Interviewer: The target is a response regulator transcription factor from the Terrabacteria group, possibly a single domain of it: MKLAAVVADLMMYSRIEAVASAAGAGLVRVDTPAELPPPGELDLVLIDWSARHPDWAKAIRGWLGSNTSARVIMFGQHTDLVAHREARAAGLGPMVARSKLISDLARLID

The starting binder is an antibody Fv: VH: EVQLVESGGGLVQPGKSLKLSCEASGFDFSNFEMHWVRQAPGRGLESVAYIRARSDKAKYADAVKGRFTVSRDNAKNLLFLQMNILKSEDTAMYYCARAQGFIYYWGQGTMVTVSS VL: DIQMTQSPSSLPASLGDRVTINCQASQDVSELLNWYQQKPGKAPKLLIYYADELADGVPSRFSGSGSGRDSSFTISSLESEDIGSYYCQQVFTRLVTFGPGTKLEIK

Folding the sequences together gives this model.
């Protein structure tokens, strides 16, 4: 299992890294979606949607359009309804709460 | 165009074995996680197993653990399901499915009947 | 495993009716839930993904809603071609699970 995390928040990255390490999964951290490895090298991508830039939606869609089984999960504040709507309007799927992501991450990796 | 074609179904006695195949075309097979899903006559859909992309790592539903083995031949675009120690409750239509993110694409199925 | 339940199991209805099918997961699956229609002898056909997104080519009378553990599927005005079975599918885990199905029958 190979993961990538688009995340700048060090506390959040540390929690993701702890779960990935315990599961024996490889993990790469990048600052932006444009820096993601090729989709064929990854099984799961976690994106801090609260840090989004206007060009992220296009970059993520372009990355997903490479015909791969890789899953993309965005996360953010559970109260941020604007962020959730923007993810859905951009065709990227649902955004999950940060706390739910961490509590469920081991199951998402497996 | 994505196509998944299952084969190898048939009538088999309890305790015997059967191997199913799924031929994939229209996509880069080795990059996709593949699934087997079954449906007993008049019943609902039930996951059987999956095998990861680029890997032979697999997971199984509890009902088939130790009896069924999923495998793939990426050079030939083939997915397999080896079914051992078949039971009457294994009687079902068996579907091959491709996972793309959270979206699943289905074959037409092959029927397996386990009966004396 | 995430267990899925679905109600009702059988739904007789008249043409033009608004029908609703409910699905419940044993755990929070967020919006990672799909809905399928299945005709006898055919593979399942995707209708709804991400709980509420209509798949391409699916008529607008079909809709979905929900998040977490509870989701629903609605046909706003039932048509004769809608006969079949309907299934929810959680896709939160890779070993996906399905609801037991709802058989929709038209009188």
């Amino acid at each position: 299992m190979k993961l990538a995390a688009v995340v700048a928040d060090l506390m959040m990255y540390s929690r993701i890294e702890a779960v990935a390490s315990a599961a024996g999964a490889g993990l790469v951290r990048v600052d932006t979606p444009a820096e993601l490895p090729p989709p064929g090298e990854l099984d799961l991508v976690l994106i801090d949607w609260s840090a989004r830039h206007p060009d992220w939606a296009k970059a993520i869609r372009g990355w997903l359009g490479s015909n791969t089984s890789a899953r993309v999960i965005m996360f953010g504040q559970h109260t941020d309804l604007v962020a959730h709507r923007e993810a859905r309007a951009a065709g990227l799927g649902p955004m999950v709460a940060r706390s739910k992501l961490i509590s469920d991450l081991a199951r998402l990796i497996d | 165009e994505v196509q998944l074609v299952e084969s190898g179904g048939g009538l088999v006695q309890p305790g015997k074995s059967l191997k199913l195949s799924c031929e994939a075309s229209g996509f880069d097979f080795s990059n996709f996680e593949m699934h087997w899903v079954r449906q007993a006559p008049g019943r609902g859909l039930e996951s059987v197993a999956y095998i990861r992309a680029r890997s032979d790592k697999a997971k199984y539903a509890d009902a088939v653990k130790g009896r069924f083995t999923v495998s793939r031949d990426n050079a030939k675009n083939l997915l397999f399901l080896q079914m051992n120690i078949l039971k009457s409750e294994d009687t079902a239509m068996y579907y091959c499915a491709r996972a793309q993110g959270f979206i699943y694409y289905w074959g037409q199925g092959t029927m397996v009947t386990v009966s004396s | 495993d995430i267990q899925m339940t679905q109600s009702p199991s059988s739904l007789p209805a008249s043409l033009g009716d608004r029908v609703t099918i409910n699905c419940q997961a044993s755990q929070d699956v967020s919006e990672l839930l799909n809905w399928y229609q299945q005709k006898p002898g055919k593979a399942p056909k995707l209708l709804i993904y991400y709980a509420d997104e209509l798949a391409d080519g699916v008529p607008s009378r079909f809709s979905g809603s929900g998040s977490g553990r509870d989701s629903s599927f609605t046909i706003s005005s039932l048509e004769s071609e809608d006969i079949g079975s309907y299934y929810c599918q959680q896709v939160f885990t890779r070993l996906v699970t399905f609801g037991p199905g709802t058989k929709l029958e038209i009188k």

Where do they meet?

Designer: None of these binders has been made or assayed, so every structure and binding effect is a prediction. H: and L: mark the antibody's heavy and light chains, target residues have no prefix, and numbering is sequential along each chain.

The heavy chain covers the target loop from S66 to A70 and the strand carrying R71 and I73, while basic CDR-H2 residues pair with D43 and D110. The light chain meets R88, P94 and the helical face from K100 to L108, and also reaches R71. Each mutant is compared with the incumbent, the best design so far.

Interviewer: What happens with H:N31S in CDR-H1 and H:A99Y in CDR-H3?

Designer: The predicted effect is strongly negative. The serine rests against N67, but the tyrosine only brushes T68 and lacks alanine's backbone hydrogen bond to S69. H:G101 and H:Y104 also lose their bonds to R71. Added bulk may displace CDR-H3, though neither substitution is isolated.

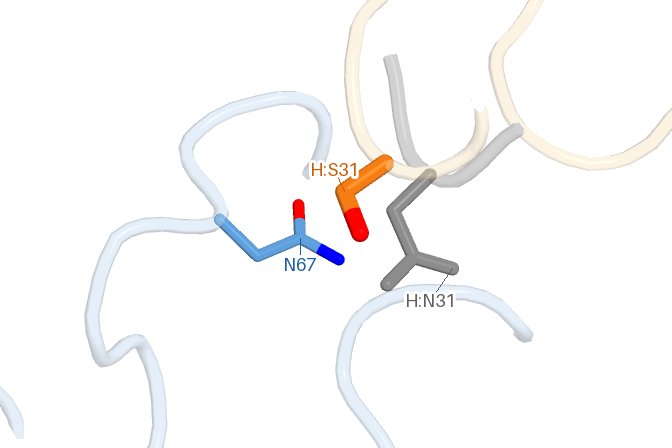
H:N31S beside N67, with the old binder laid onto the new pose, the old side chain gray, the new one orange and target residues blue. Throughout, dashed lines are the polar contacts of just the one model drawn; the text follows the consensus of the predictions, so the two can differ.

Interviewer: And L:D28N in CDR-L1 with L:F92V in CDR-L3?

Designer: That pair is predicted to diminish binding. Neutral asparagine gives up the salt bridge to K100. The phenylalanine spans K100, D104 and L108, whereas valine lies against R107 and L108. New backbone bonds to R107 and R71 apparently do not make up the difference.

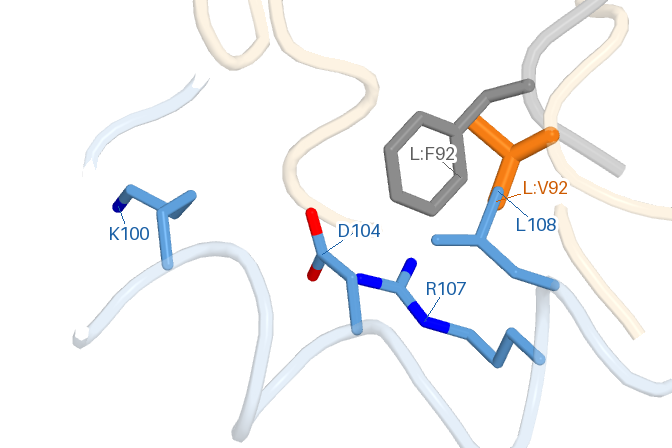
L:F92V with K100, D104, R107 and L108.

Interviewer: What about H:K57R in CDR-H2?

Designer: It is predicted to be harmless but no improvement, so the incumbent stays. Lysine has no steady contact and arginine only grazes M1 and D110, consistent with a peripheral position.

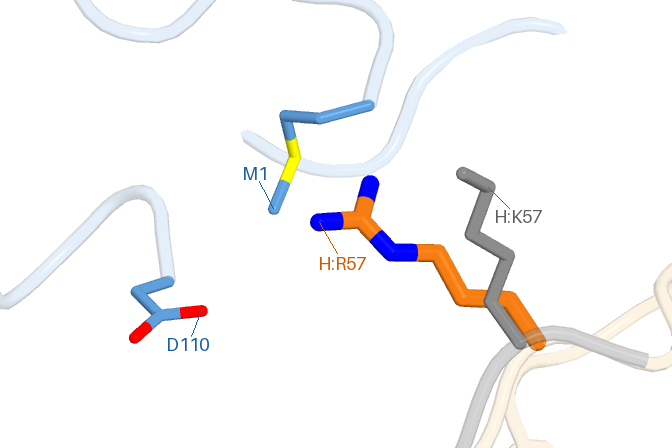
H:K57R near M1 and D110.

Interviewer: How does H:F32G in CDR-H1 fare with L:R94E in CDR-L3?

Designer: This mutant is predicted to be very harmful, and it has no reliable pose. In the incumbent, H:F32 lies along N67, T68 and S69, while L:R94 touches M1 and R71 and bonds to the backbone of D43. Glutamate might seem a better neighbour for positively charged R71, but no benefit shows in this pairing.

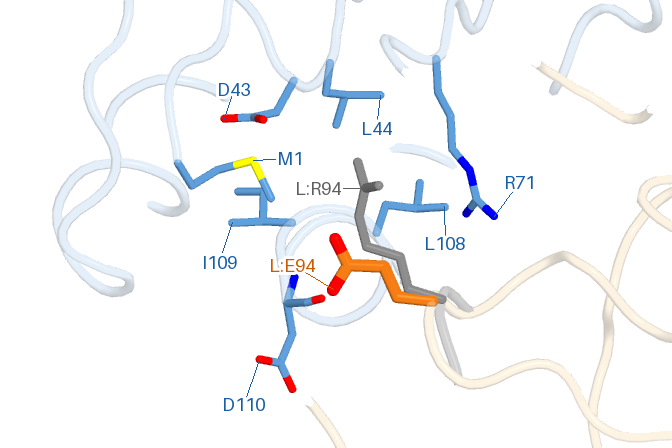
L:R94E laid onto the earlier pose, near M1, D43, R71 and D110.

Interviewer: Suppose those positions take H:F32L and L:R94S instead?

Designer: Again the predicted effect is strongly negative, with the placement uncertain. Keeping a hydrophobic residue at H:32 and avoiding an acid at L:94 is not enough. The flat ring, the long arginine or both probably matter.

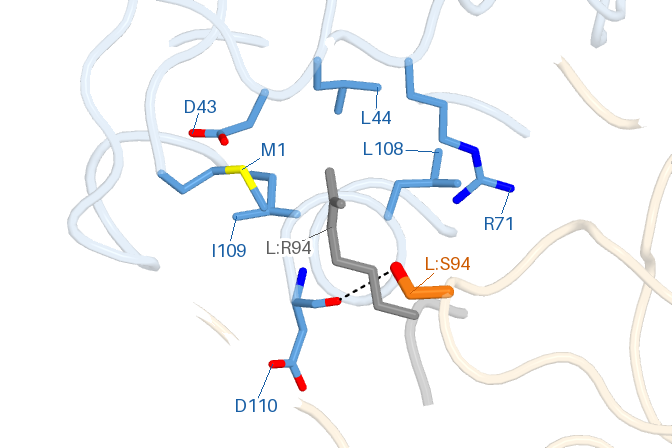
L:R94S with M1, D43, R71 and D110.

Interviewer: What does L:T93V do in CDR-L3?

Designer: It is predicted to boost binding, and this mutant becomes the incumbent. Threonine hardly reaches R71, whereas valine settles against R107. Swapping a hydroxyl for a methyl plausibly suits the nonpolar stem of that arginine. The gain comes even though L:R94 loses its bond to the D43 backbone.

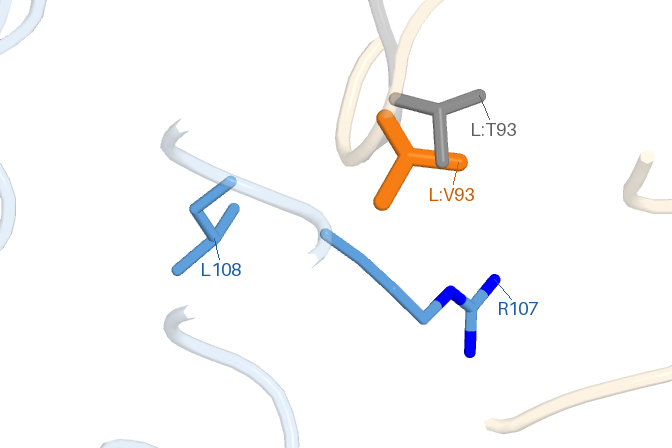
L:T93V beside R107 and L108.

Interviewer: On that background, what of H:F102M in CDR-H3 and L:V91P in CDR-L3?

Designer: Together they are predicted to diminish binding sharply. The phenylalanine covers R71 and I73, but methionine finds no steady partner. Proline, like valine in this incumbent, only skims R71. The pose shifts, and H:F32 and H:E33 let go of S69. The ring may anchor the antibody on the strand, although proline's backbone constraints could also contribute.

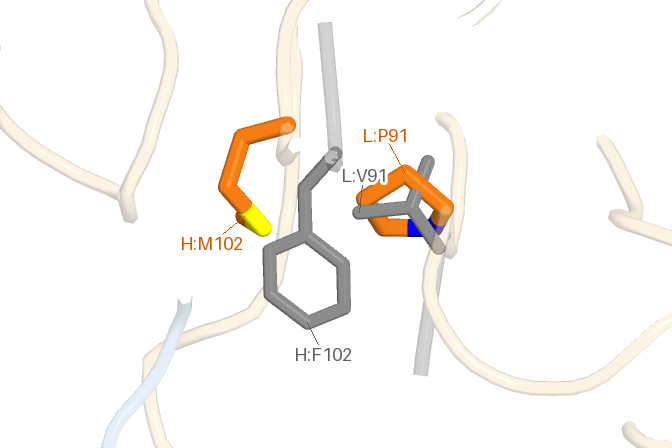
H:F102M and L:V91P, with the old binder laid onto the new pose.

Interviewer: And L:Y50D in CDR-L2, combined with L:R94S?

Designer: The combination is predicted to be very harmful, and no dependable pose emerges. It removes a tyrosine lying over G93 and P94, plus an arginine that now leans on R71 and bonds to the L108 backbone. Short polar side chains probably cannot fill those spaces, but their separate costs are unknown.

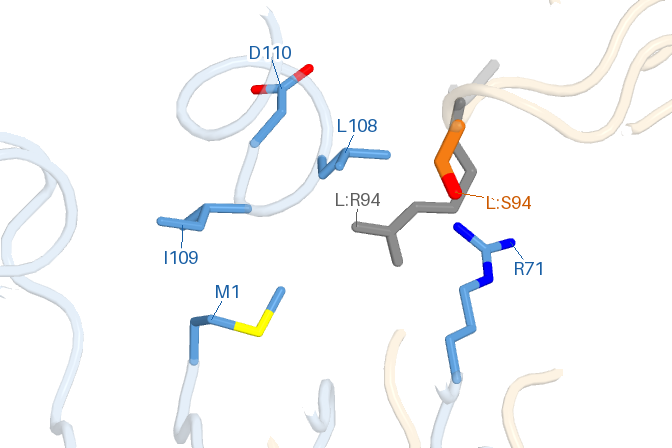
L:R94S laid onto the earlier pose, near R71, L108 and D110.

Interviewer: What follows from H:Q100L alone, in CDR-H3?

Designer: A large negative effect is predicted. Glutamine hydrogen-bonds to the backbone of S66, while leucine merely brushes T68. Next door, H:G101 loses its backbone pairing with S69. A branched hydrophobic residue may fit poorly beside this polar loop and unsettle its neighbour.

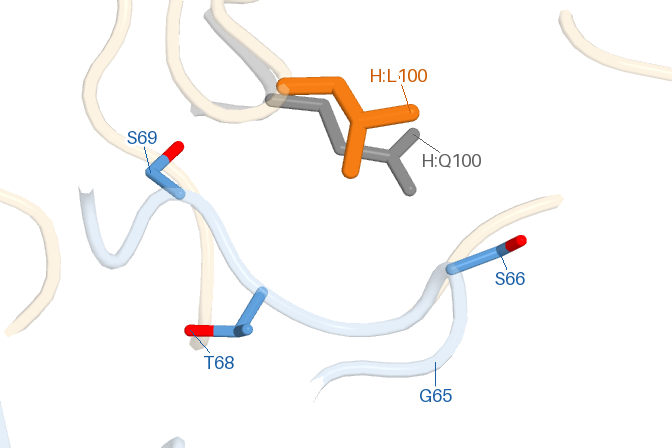
H:Q100L with G65, S66, T68 and S69.

Interviewer: How about H:Y104K, further along that loop?

Designer: It is predicted to diminish binding greatly. The tyrosine hydrogen-bonds to R71, and lysine makes no lasting contact. H:A99 and H:G101 also lose their bonds to S69, and H:F102 comes off R71. I infer that a positive charge is a poor replacement near that arginine, and that the tyrosine helps seat the whole loop.

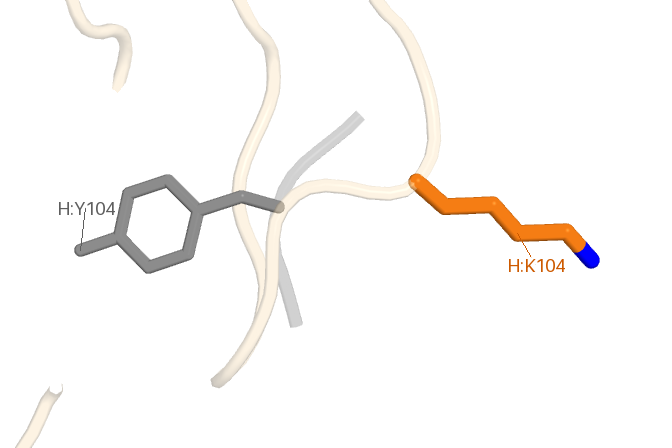
H:Y104K, with the old binder laid onto the new pose.

Interviewer: Take H:G101R in CDR-H3 with L:V91Q in CDR-L3.

Designer: Their predicted effect is strongly negative. Glycine's backbone bonds to S69 and R71 give way to an arginine bond to the backbone of target G91. The glutamine gains a backbone bond to R71, but H:F102 leaves I73 and H:R52 releases I109. The close backbone approach may depend on glycine's small size.

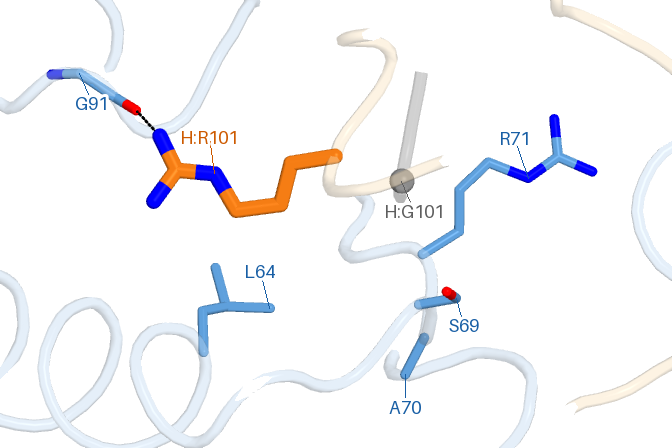
H:G101R among L64, S69, A70, R71 and G91.

Interviewer: What if H:A99Y and L:F92V come together?

Designer: They are predicted to be very harmful, leaving no trustworthy pose to read. The incumbent uses H:A99 to bond with S69 and H:F92's light-chain position, L:F92, to cover the helix. Both substitutions appear in earlier unfavourable pairs, which casts suspicion on each without separating them.

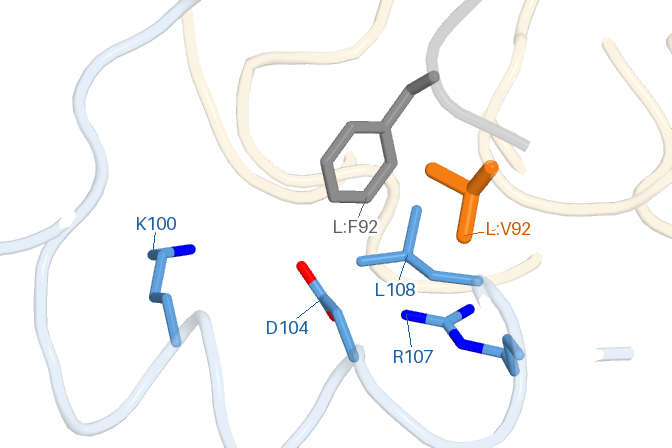
L:F92V near K100, D104, R107 and L108.

Interviewer: And H:Q100K in CDR-H3 with L:E31G in CDR-L1?

Designer: This pair is predicted to be helpful, and both substitutions enter the incumbent. The contacts explain it poorly. Lysine gives up the S66 bond and only skims the stretch from L64 to S69, while glycine gives up glutamate's bond to H84 and salt bridge to R88. The salt bridges from L:D28 to K100 and L:E53 to R88 also disappear.

In return, L:S30 meets V96 and L:Y50 meets target L92, so the light chain may sit more snugly. Since the S66 bond is dispensable here, its loss alone is a doubtful explanation for the leucine result.

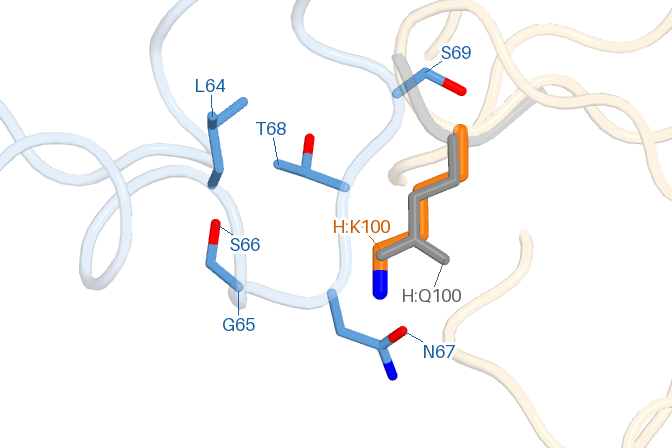
H:Q100K alongside target residues L64 through S69.

Interviewer: From there, what do H:G101E and L:G31D do in those same loops?

Designer: They are predicted to diminish binding severely, and the pose becomes uncertain. In the incumbent, L:G31 has only glancing contact with R88 and P94, while H:G101 bonds to S69 and R71. Because L:31 accommodates an acid in the starting design, crowding at H:101 seems the likelier cause.

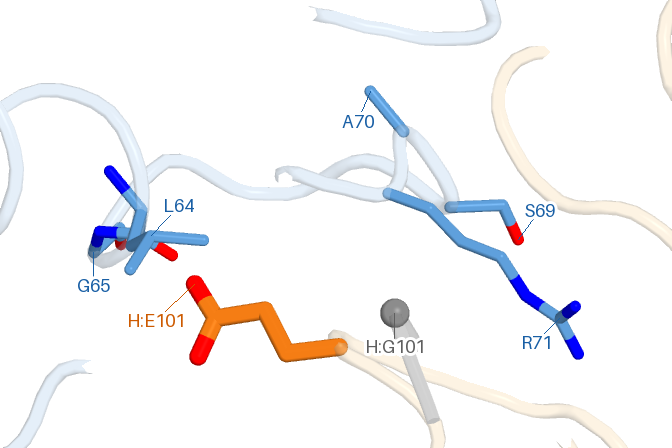
H:G101E laid onto the earlier pose, near L64, S69, A70 and R71.

Interviewer: What about H:E33Q in CDR-H1 with L:D28N?

Designer: The predicted effect is about neutral, and the incumbent stands. Both amides keep the backbone bonds of the acids they replace, to S69 and K100 respectively, although H:A99 loses its bond to S69. L:D28 already lacks its salt bridge here, so its charge may have little left to offer.

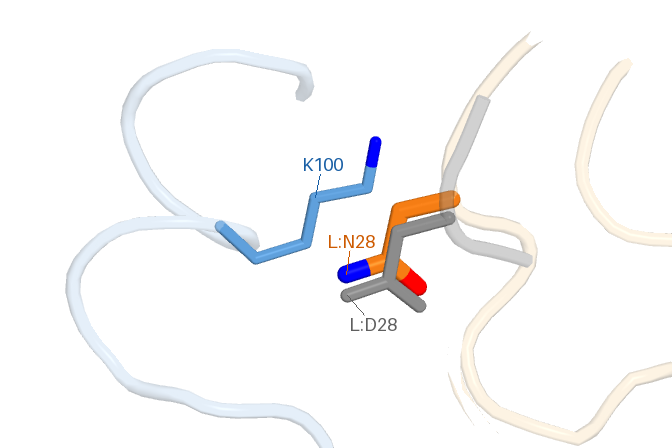
L:D28N beside K100.

Interviewer: How does L:V91S fare alone in CDR-L3?

Designer: It is predicted to be very harmful. Valine's backbone bonds to R71 in this incumbent, but serine scarcely reaches it, and H:A99 and H:G101 lose their bonds to S69. Serine has the same backbone atoms, so valine's branched, nonpolar side chain probably helps position the loops.

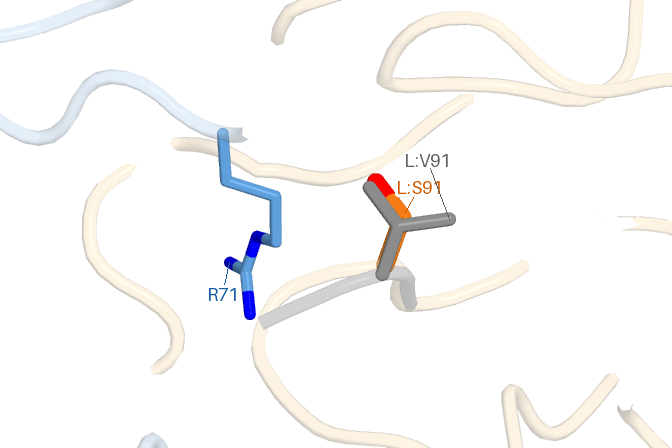
L:V91S beside R71.

Interviewer: And H:D28Y in CDR-H1 with L:S30N in CDR-L1?

Designer: The predicted effect is negative. Tyrosine packs against N67, which aspartate only grazes, and asparagine keeps serine's contact with V96. However, L:F92 loses touch with K100. That loss may outweigh the added packing, though the contacts do not settle it.

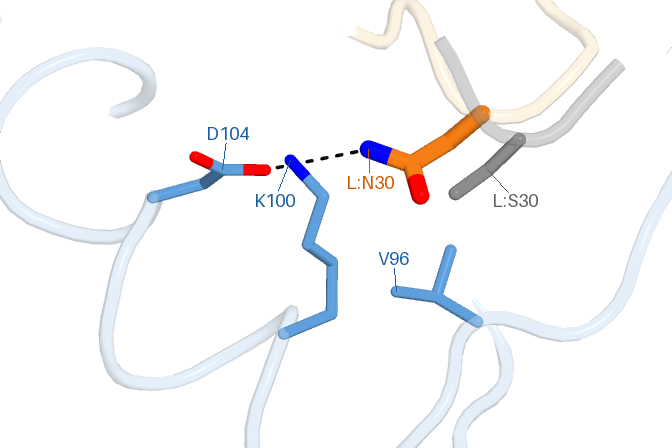
L:S30N with V96, K100 and D104.

Interviewer: What comes of L:D52E and L:A55K, both in CDR-L2?

Designer: They are predicted to boost binding, and both are kept. Glutamate retains aspartate's packing and salt bridge with R88, and neither residue at L:55 has a steady target contact. Elsewhere, L:R94 gains a bond to the D110 backbone and L:Y50 leaves target L92. The longer acid may reach R88 more comfortably, but neither substitution can take the credit alone.

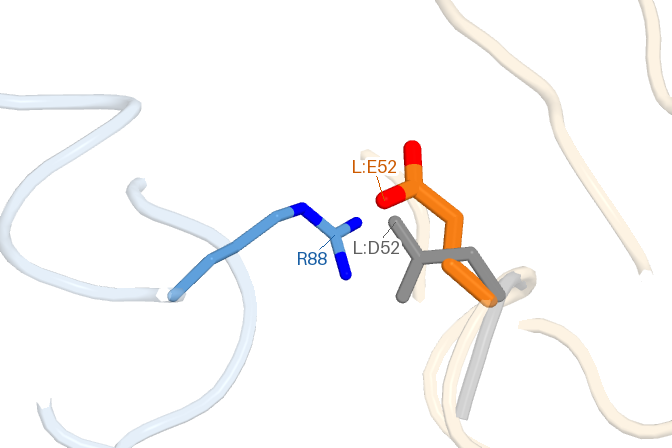
L:D52E beside R88.

Interviewer: Which design is best overall?

Designer: The one carrying H:Q100K, L:E31G, L:D52E, L:A55K and L:T93V. Its predicted binding is far better than the starting design's, and its interface is modelled with confidence: VH: EVQLVESGGGLVQPGKSLKLSCEASGFDFSNFEMHWVRQAPGRGLESVAYIRARSDKAKYADAVKGRFTVSRDNAKNLLFLQMNILKSEDTAMYYCARAKGFIYYWGQGTMVTVSS VL: DIQMTQSPSSLPASLGDRVTINCQASQDVSGLLNWYQQKPGKAPKLLIYYAEELKDGVPSRFSGSGSGRDSSFTISSLESEDIGSYYCQQVFVRLVTFGPGTKLEIK

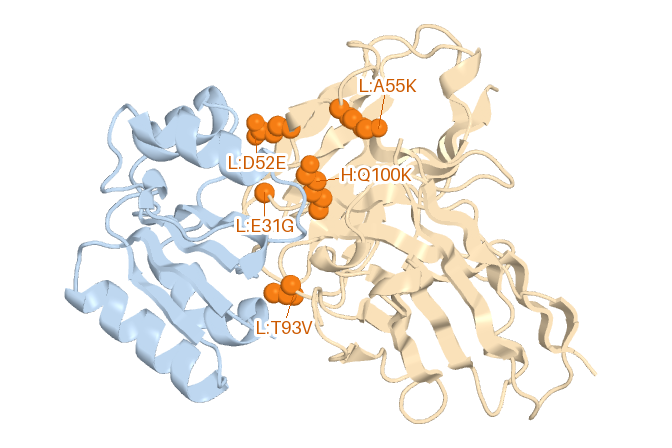
The whole final complex, with the target pale blue, the binder pale orange and side chains that differ from the start as orange spheres.

Interviewer: So what does this target want from a binder?

Designer: The predictions favour a close backbone fit against S69 and R71, with small residues at H:99 and H:101, tyrosine at H:104 and valine at L:91. Around that core they favour aromatic rings: H:F32 on the N67 loop, H:F102 on R71 and I73, L:Y50 on G93 and P94, and L:F92 on the helix. They also favour keeping the long arginine at L:94. Much of this evidence comes from paired substitutions.

A small hydrophobic residue at L:93 suits R107. Lysine at H:100 with glycine at L:31 is favoured as a pair, as is glutamate at L:52, facing R88, with lysine at L:55. H:R54 and H:K59 complement D43 and D110, though no mutant tests them.

The predictions argue against bulk at H:99 or H:101, leucine at H:100, lysine at H:104, serine at L:91 and trading those aromatic rings for smaller side chains. Even where only the backbone touches the target, the choice of side chain can matter greatly to predicted binding.